The target was a DUF4174 domain-containing protein from Planctomycetota, possibly just one domain of it. Its binding site combined a loop bearing an exposed tryptophan, a largely nonpolar stretch leading into a helix, and a scattering of charged side chains.

Target sequence: MSNSGCDTPDSTPTPSDTAWFKGQRWSHRMLVFSDQNPGALDQRTILADREPELLDRDLLVIEVGEEQTTLLTGESAGLPGATAFRTHFGLPTERFEVVLVGKDGGVKERREVPMKPEELFSIIDAMPMRLDEMRRTQD

The starting design was an 83-residue helical minibinder: SDELRRLVRELRRLMRRIVRRNGYDSDEVDSLLDAIEENPDDEDPERALEWLRRIIRVLSRDPDGAEAMDVWRRLRRAWRRAR

Predicted complex (target, then binder):
């Protein structure tokens, strides 16, 4: 007697994935990029020595591989899988793309080339929620 | 409620004017207010309310800052009654 439990992997987020994305709202920004080289390597490289500045902006940097996701700024445990990220943000599977997601959960930038740190920080620092953060951390 | 919707509309108008006058776009403010007004069952809008307060405070020297804070206080009160 055979079980019919062979489900097609699908793009539908699980309840756990949905909760994870909602949990980031109002708490974290995200920079999410697909793992196609050379774009992915370049994106990792230009951010590699900027961790304090990324953390100061509550920015999660997430690389979306074929099946797994990697948090470059911390522990990857508990992240939604690659399909969930691609579905949620509309990421391609065949070319490099990077998106910047605000604390409101909205995509603020979408690029087919890596985002340079100075531009990335300038865009974030112009957000109203960032103004309060900068005041609290310095004053 | 009609009161909550009215206060959201008024605060949206003020906050849009404040952030735009100071050189920022209104996307985040709109998102925060949408979270309060729509208040889906699986969200707690208290975080959105607190972020709105923080933005008003950091831009409190804007000519509309005092009025925005007053509307925010009334909005928070209306929201807490509706819980």

Every structure and binding effect described here was computed, not measured. Each mutant was built on the best design so far, the current lead, and compared with it. Replaced residues always belong to the binder, and the partners they touch belong to the target.

## Tyr24→Asn

Tyr24, in a binder loop, rested against the target's Ala126, Pro128 and Leu131. When introduced into this binder, Tyr24→Asn had little predicted effect on binding, and the lead stayed. Asn still touched Pro128 and hydrogen-bonded to the backbone of Ala126, perhaps offsetting the lost ring. Elsewhere, the binder's Arg47 and Trp51 each lost a hydrogen bond without evident cost.

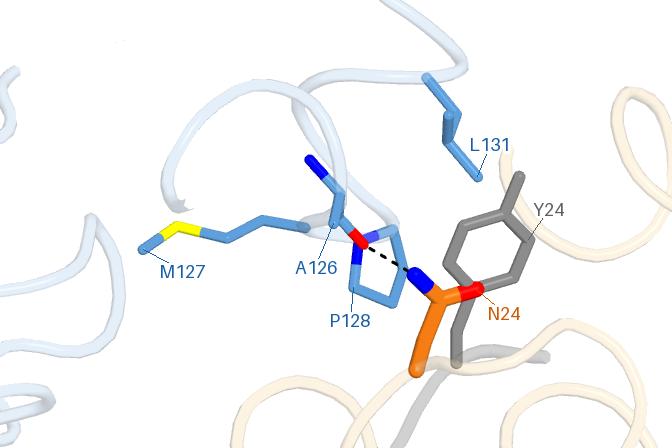
Tyr24→Asn near Ala126, Pro128 and Leu131, with the old side chain gray, the new one orange and target residues blue. Dashes in these pictures mark polar contacts in a single prediction; the description keeps to bonds found in a majority of the models.

## Glu28→Asp

Glu28, in the binder's second helix, lay against Met127 and Met129 and hydrogen-bonded to the Met129 backbone. In terms of predicted binding, Glu28→Asp was a step backward. Asp kept that bond and gained a salt bridge to Lys108, but traded Met127 for Pro128 and sat near Asp104. The shorter side chain probably left its charge too close to this target acid.

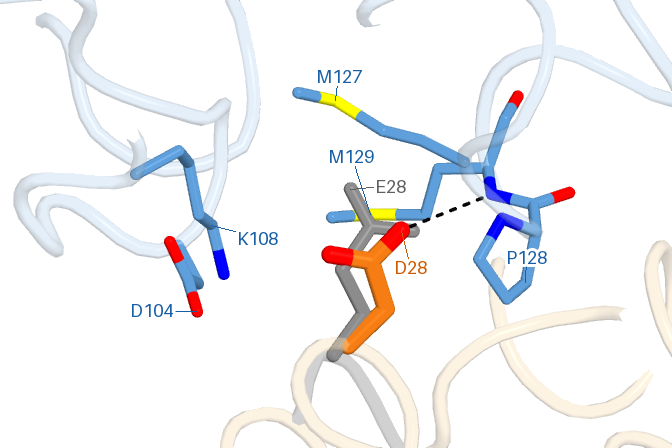
Glu28→Asp beside the target's Asp104, Lys108 and Met129.

## Trp51→Val

Trp51, in the third helix, covered Met129 and Glu133 and hydrogen-bonded to the backbone of Trp26. Upon Trp51→Val, the complex was predicted to form far less readily. Val reached only Met129, and new polar contacts elsewhere did not make up the difference. A small branched side chain apparently could not span the target's loop and helix as the indole had.

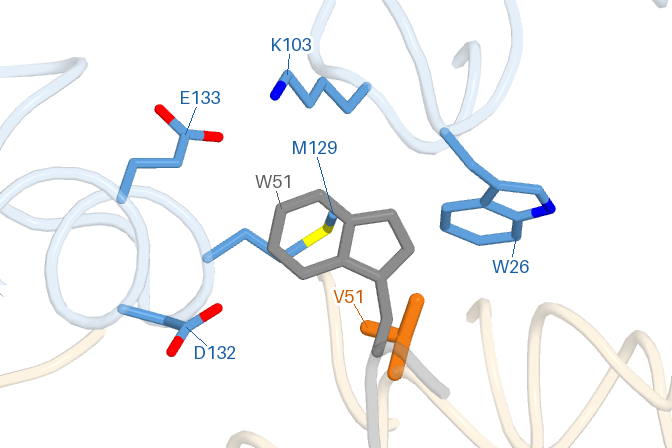
Trp51→Val with the target's Trp26, Met129 and Glu133.

## Glu28→Arg and Arg54→Gln

This mutant changed Glu28, the partner of the Met129 backbone, along with third-helix Arg54, which touched Asp132 and lay near the like-charged Arg136. If tested, the pair would be expected to come out far behind the current lead. No reliable bound arrangement emerged. Arg cannot accept a hydrogen bond as Glu does, a plausible cause, although the two replacements were not separated.

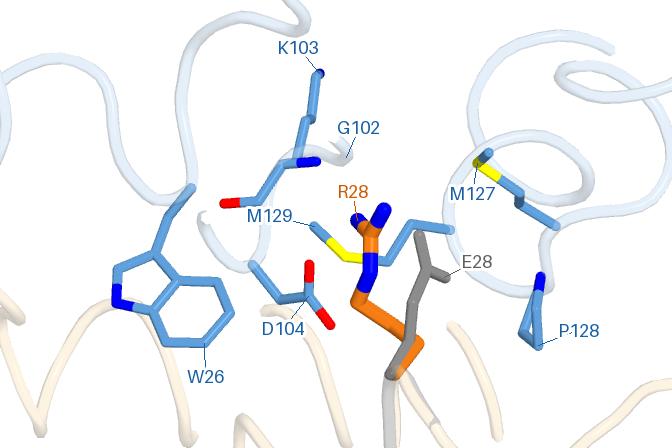
Glu28→Arg laid onto the earlier design's pose, near the target's Asp104, Met127 and Met129.

## Asp27→Asn and Asp42→Leu

Asp27, in the second helix, formed a salt bridge with Lys108, and loop residue Asp42 formed another with Lys22. Following Asp27→Asn and Asp42→Leu, the binder was predicted to hold the target much less tightly. Asn only grazed Asp104 and Lys108, Leu found no lasting partner, and the binder's Trp51 lost its hydrogen bond. Removing both charge pairs likely hurt, in unknown shares.

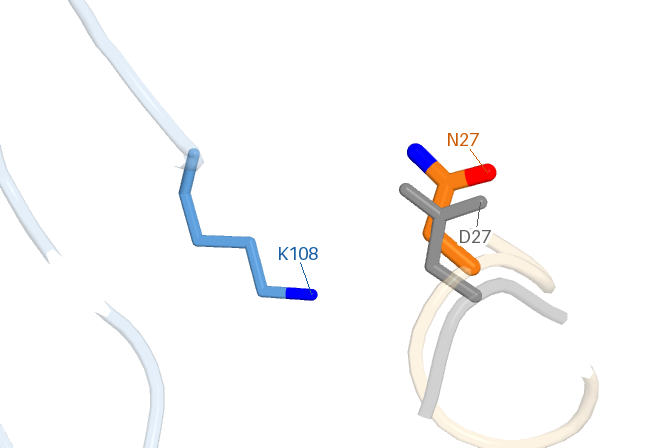
Asp27→Asn next to the target's Lys108.

## Glu28→Ile and Glu43→Gln

Glu28 lay against both target methionines, whereas Glu43, in the third helix, had no regular partner. The predicted affinity of the Glu28→Ile, Glu43→Gln variant came out far behind the current lead. Its placement on the target was uncertain. Ile offers nothing to bond with the Met129 backbone, making it the likelier culprit, though Gln43 could have contributed.

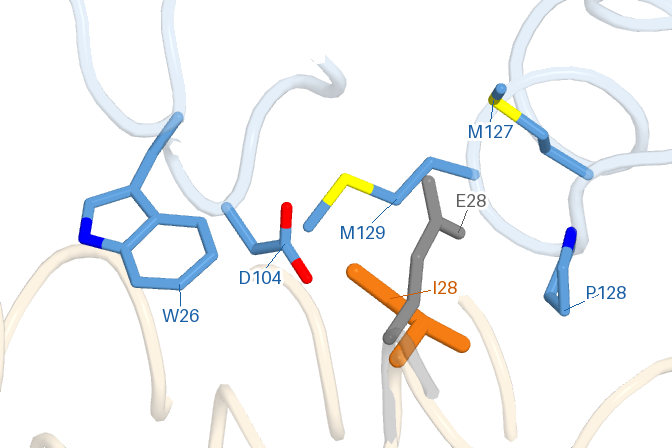
Glu28→Ile among the target's Asp104, Met127 and Met129.

## Leu32→Phe

Leu32, in the second helix, leaned on Trp26. When introduced, Leu32→Phe severely impaired predicted binding. Phe touched both Trp26 and Met129, but the binder's Arg47 and Trp51 lost their hydrogen bonds to Ser27 and Trp26. The rigid ring may have crowded the site; those lost bonds alone are a poor explanation, since Tyr24→Asn had shed them harmlessly.

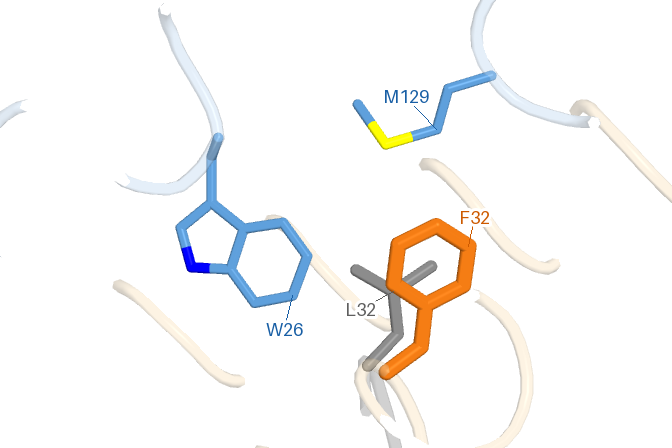
Leu32→Phe with the target's Trp26 and Met129.

## Tyr24→Gln and Glu28→Asp

Tyr24 covered Ala126, Pro128 and Leu131, while Glu28 held the Met129 backbone. For predicted binding, Tyr24→Gln with Glu28→Asp was a long step backward. Gln kept the tyrosine's partners, Asp again sat near Asp104, and the binder's Val58 slipped off Asp132. Asp28 alone had cost less, suggesting that Gln24 added to the damage in this combination.

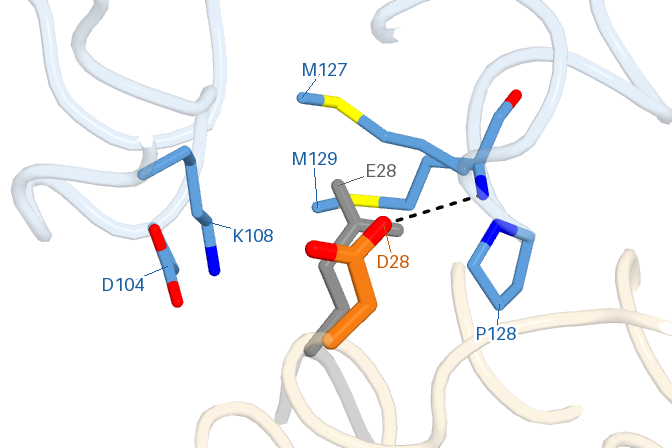
Glu28→Asp in the double mutant, near the target's Asp104, Lys108 and Met129.

## Arg47→Thr

Arg47, in the third helix, lay on Trp26 and hydrogen-bonded to Ser27 and the Arg25 backbone. Upon Arg47→Thr, the modelled complex formed about as readily, and the lead was retained. Thr kept only the Trp26 contact. The hydrogen bonds apparently added little, as often happens where water can take their place.

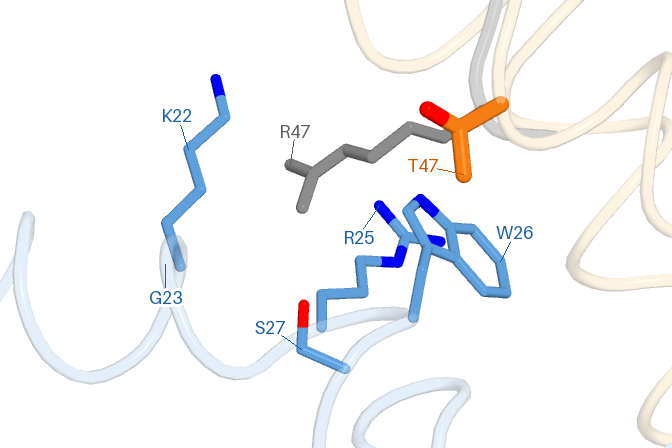
Arg47→Thr alongside the target's Arg25, Trp26 and Ser27.

## Ala35→Ser

Ala35, in the second helix, just brushed Arg25 and Trp26. If tested, Ala35→Ser would be expected to fall behind the current lead. Ser made the same faint contacts, so these did not explain the loss. Serine's weaker preference for helices is one possibility.

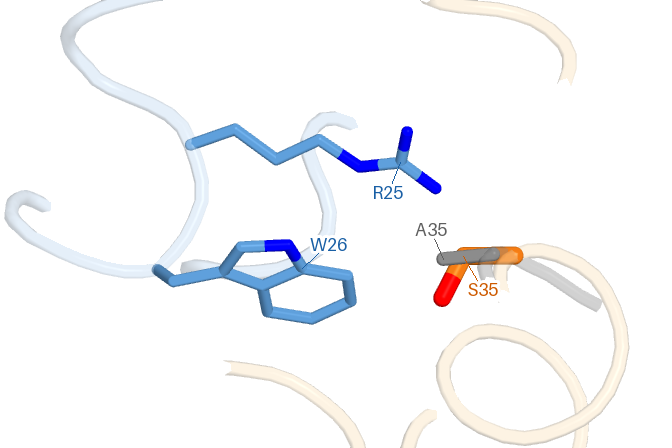
Ala35→Ser near the target's Arg25 and Trp26.

## Asp42→Glu and Ala48→Arg

Asp42 paired with Lys22, and Ala48, in the third helix, had no consistent target contact. Following Asp42→Glu and Ala48→Arg, the binder was predicted to bind less tightly. Glu failed to keep the salt bridge, Arg scarcely reached Trp26, and the binder's Arg47 and Trp51 lost contacts with that target loop. Either replacement might have unsettled the fit.

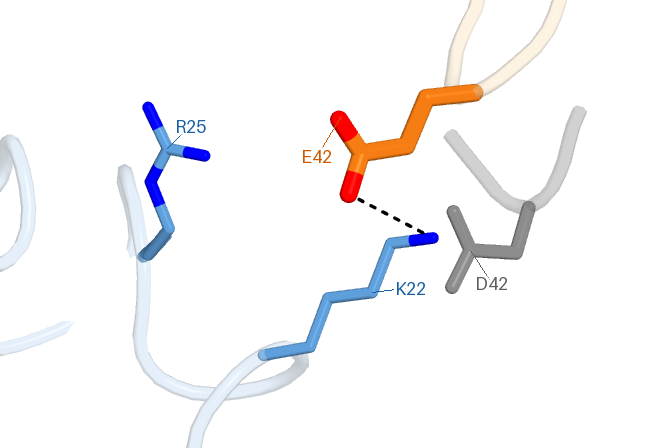
Asp42→Glu near the target's Lys22 and Arg25.

## Glu28→Val

Here Glu28, with its methionine contacts and backbone hydrogen bond, was replaced alone. The computed affinity of the Glu28→Val variant came out far behind, with no dependable binding geometry. Every mutant lacking an acid here had shown that uncertainty, suggesting that a carboxylate on the Met129 backbone helped anchor the binder. Val's poor fit in helices may also have counted.

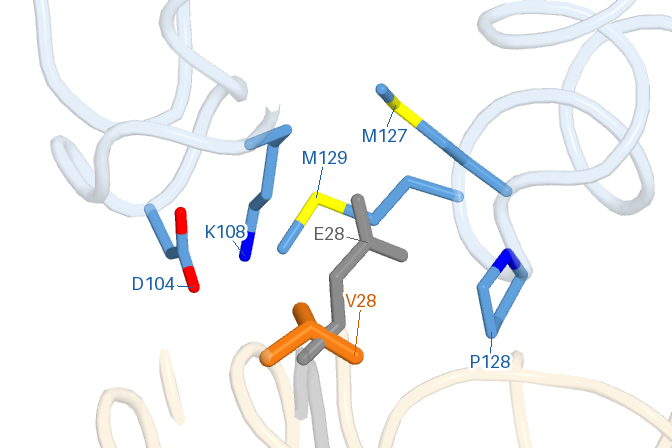
Glu28→Val with the target's Asp104, Met127 and Met129.

## Asp27→Asn and Glu43→Phe

Asp27 bridged to Lys108, while Glu43 made no sustained contact. Introduced together, Asp27→Asn and Glu43→Phe greatly impaired predicted binding. Asn lost the bridge, and although Phe reached Trp26, the binder's Arg47 let go of Trp26 and Ser27, and its Asp42 of Lys22. Both Asn27 mutants had thus lost the same two salt bridges, which hinted at their value without isolating either.

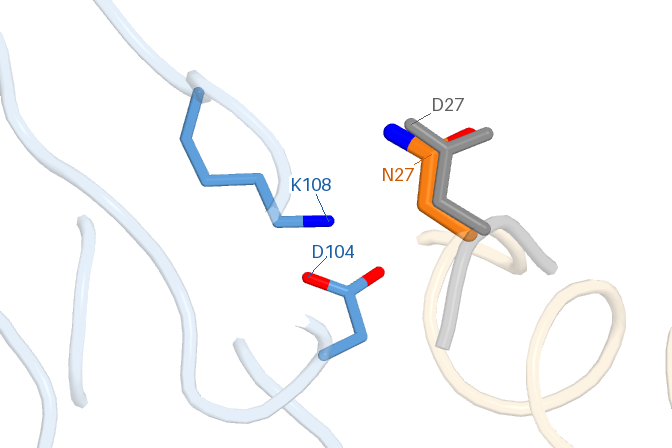
Asp27→Asn beside the target's Asp104 and Lys108.

## Leu32→Met and Asp44→Glu

Leu32 touched Trp26, and Asp44, in the third helix, had no stable partner. In terms of predicted binding, Leu32→Met with Asp44→Glu was an improvement, and this mutant became the current lead.

Met contacted Trp26 and Met129, as Phe had, but its flexible chain presumably fitted more easily. Glu, one carbon longer than Asp, lay against Arg25 and Trp26, forming a salt bridge with the former and a hydrogen bond with the latter. The binder's Trp51 also gained packing against Trp26 and Asp132. The credit belonged to the pair, as neither was tried alone.

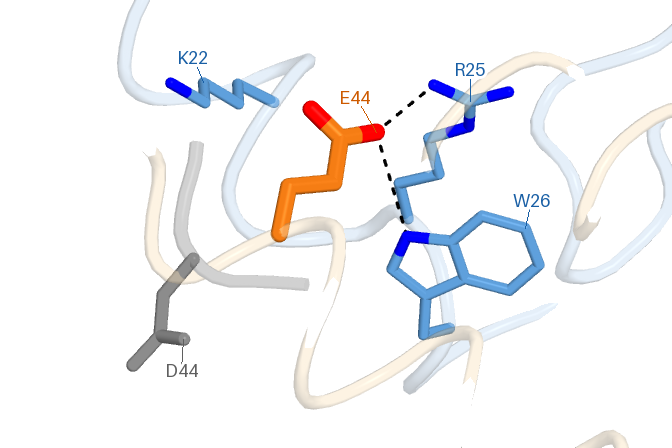
Asp44→Glu with the target's Arg25 and Trp26.

## Glu44→Phe

The newly installed Glu44 engaged both Arg25 and Trp26. Upon Glu44→Phe, the complex was predicted to form far less readily than with the current lead. Phe touched only Lys22. Together with the shorter Asp's lack of contact, this suggested that the position needed both negative charge and reach.

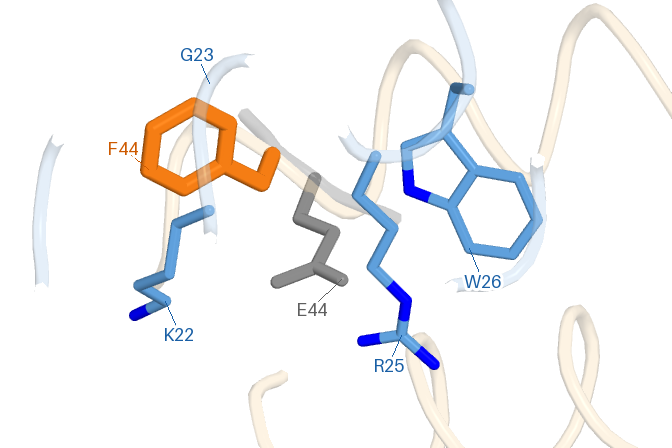
Glu44→Phe near the target's Lys22, Arg25 and Trp26.

## Asp27→Glu and Ala35→Met

Asp27 paired with Lys108, and Ala35 sat at the fringe of Arg25 and Trp26. If tested, Asp27→Glu with Ala35→Met would be expected to trail the current lead badly. Glu preserved the salt bridge and Met pressed against Arg25 and Trp26. Despite some new contacts elsewhere, the binder's Glu44 lost its packing on Arg25 and its Trp51 lost the bond to Trp26. Met may have intruded on them, though Glu27 could not be ruled out.

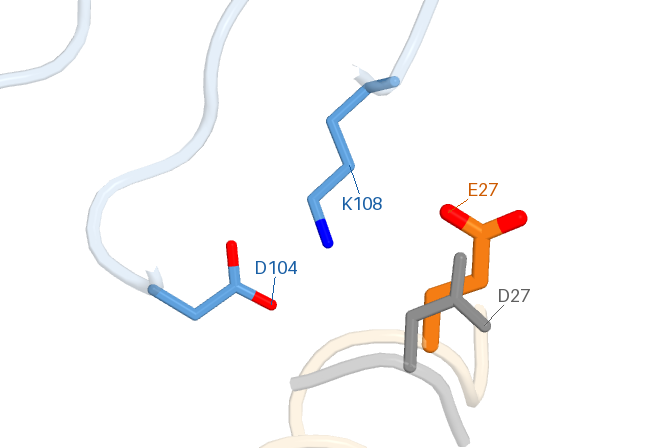
Asp27→Glu beside the target's Asp104 and Lys108.

## Leu59→Phe

Leu59, in the loop after the third helix, touched Leu131. Following Leu59→Phe, the binder was predicted to bind more tightly, and this mutant took over as the current lead. Phe kept the same partner, while the binder's Ile55 gained contact with Met129 and its Tyr24 left Pro128. The broader ring probably covered the nonpolar Leu131 more fully.

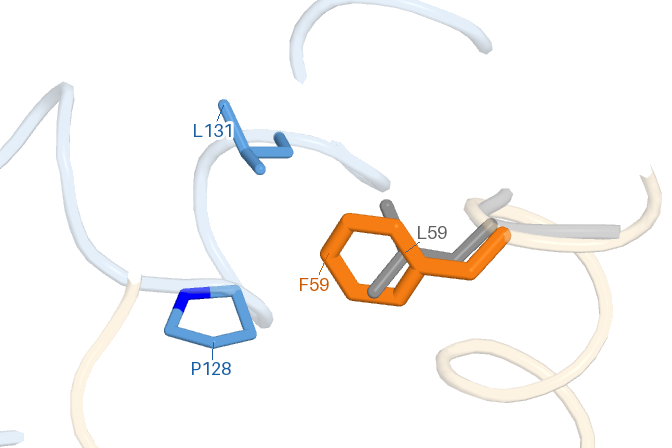
Leu59→Phe with the target's Pro128 and Leu131.

## Arg54→Ala and Phe59→Gly

Arg54 lay against Asp132 and Arg136, and Phe59 against Leu131. The predicted affinity of the Arg54→Ala, Phe59→Gly variant came out far behind the current lead. Ala hardly reached its partners, Gly made no lasting contact, and the binder's Ile55 lost Met129. Stripping two large side chains from the target helix likely outweighed any relief of repulsion from Arg136.

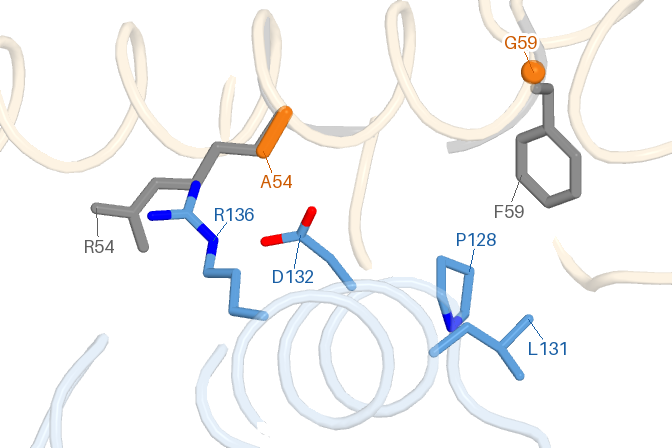
Arg54→Ala and Phe59→Gly facing the target's Leu131, Asp132 and Arg136.

## What the target wants

The best design carried Leu32→Met, Asp44→Glu and Leu59→Phe. It was predicted to bind far better than the start, with a confidently modelled interface.

Final sequence: SDELRRLVRELRRLMRRIVRRNGYDSDEVDSMLDAIEENPDDEEPERALEWLRRIIRVFSRDPDGAEAMDVWRRLRRAWRRAR

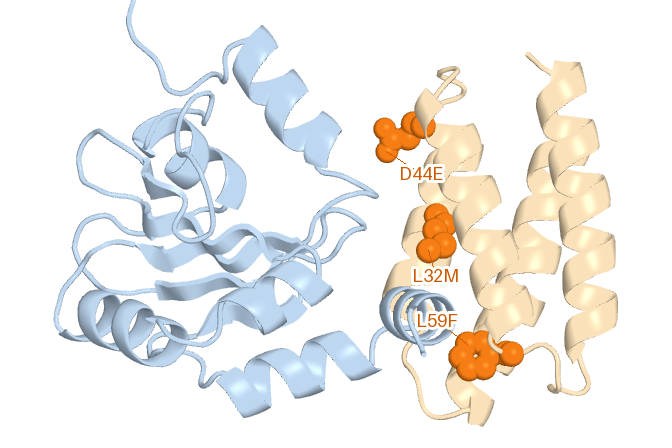
The final complex, with the target pale blue, the binder pale orange and the side chains that differ from the start as orange spheres.

The predictions favored a binder built around the target's Trp26 and Met129. Binder position 51 wanted a large side chain, Trp, spanning both, and position 28 wanted Glu to hold the Met129 backbone. Glu44, reaching Arg25 and Trp26, was favored together with a flexible Met32. On the target's Leu131, Phe59 was preferred to Leu, with the binder's Ile55 and Val58 continuing the nonpolar surface.

Binder positions 24 and 47 tolerated Asn and Thr, respectively. Asp27, Asp42 and Arg54 looked worth keeping, though each was changed only alongside another residue, and Ala35 was best left alone. The predictions argued against shortening or neutralizing Glu28, shrinking Trp51, or putting Phe at 32 or 44. Extra contacts were not enough in themselves, since several bulky additions near the target's Trp26 came with lost contacts at neighboring positions and weaker predicted binding.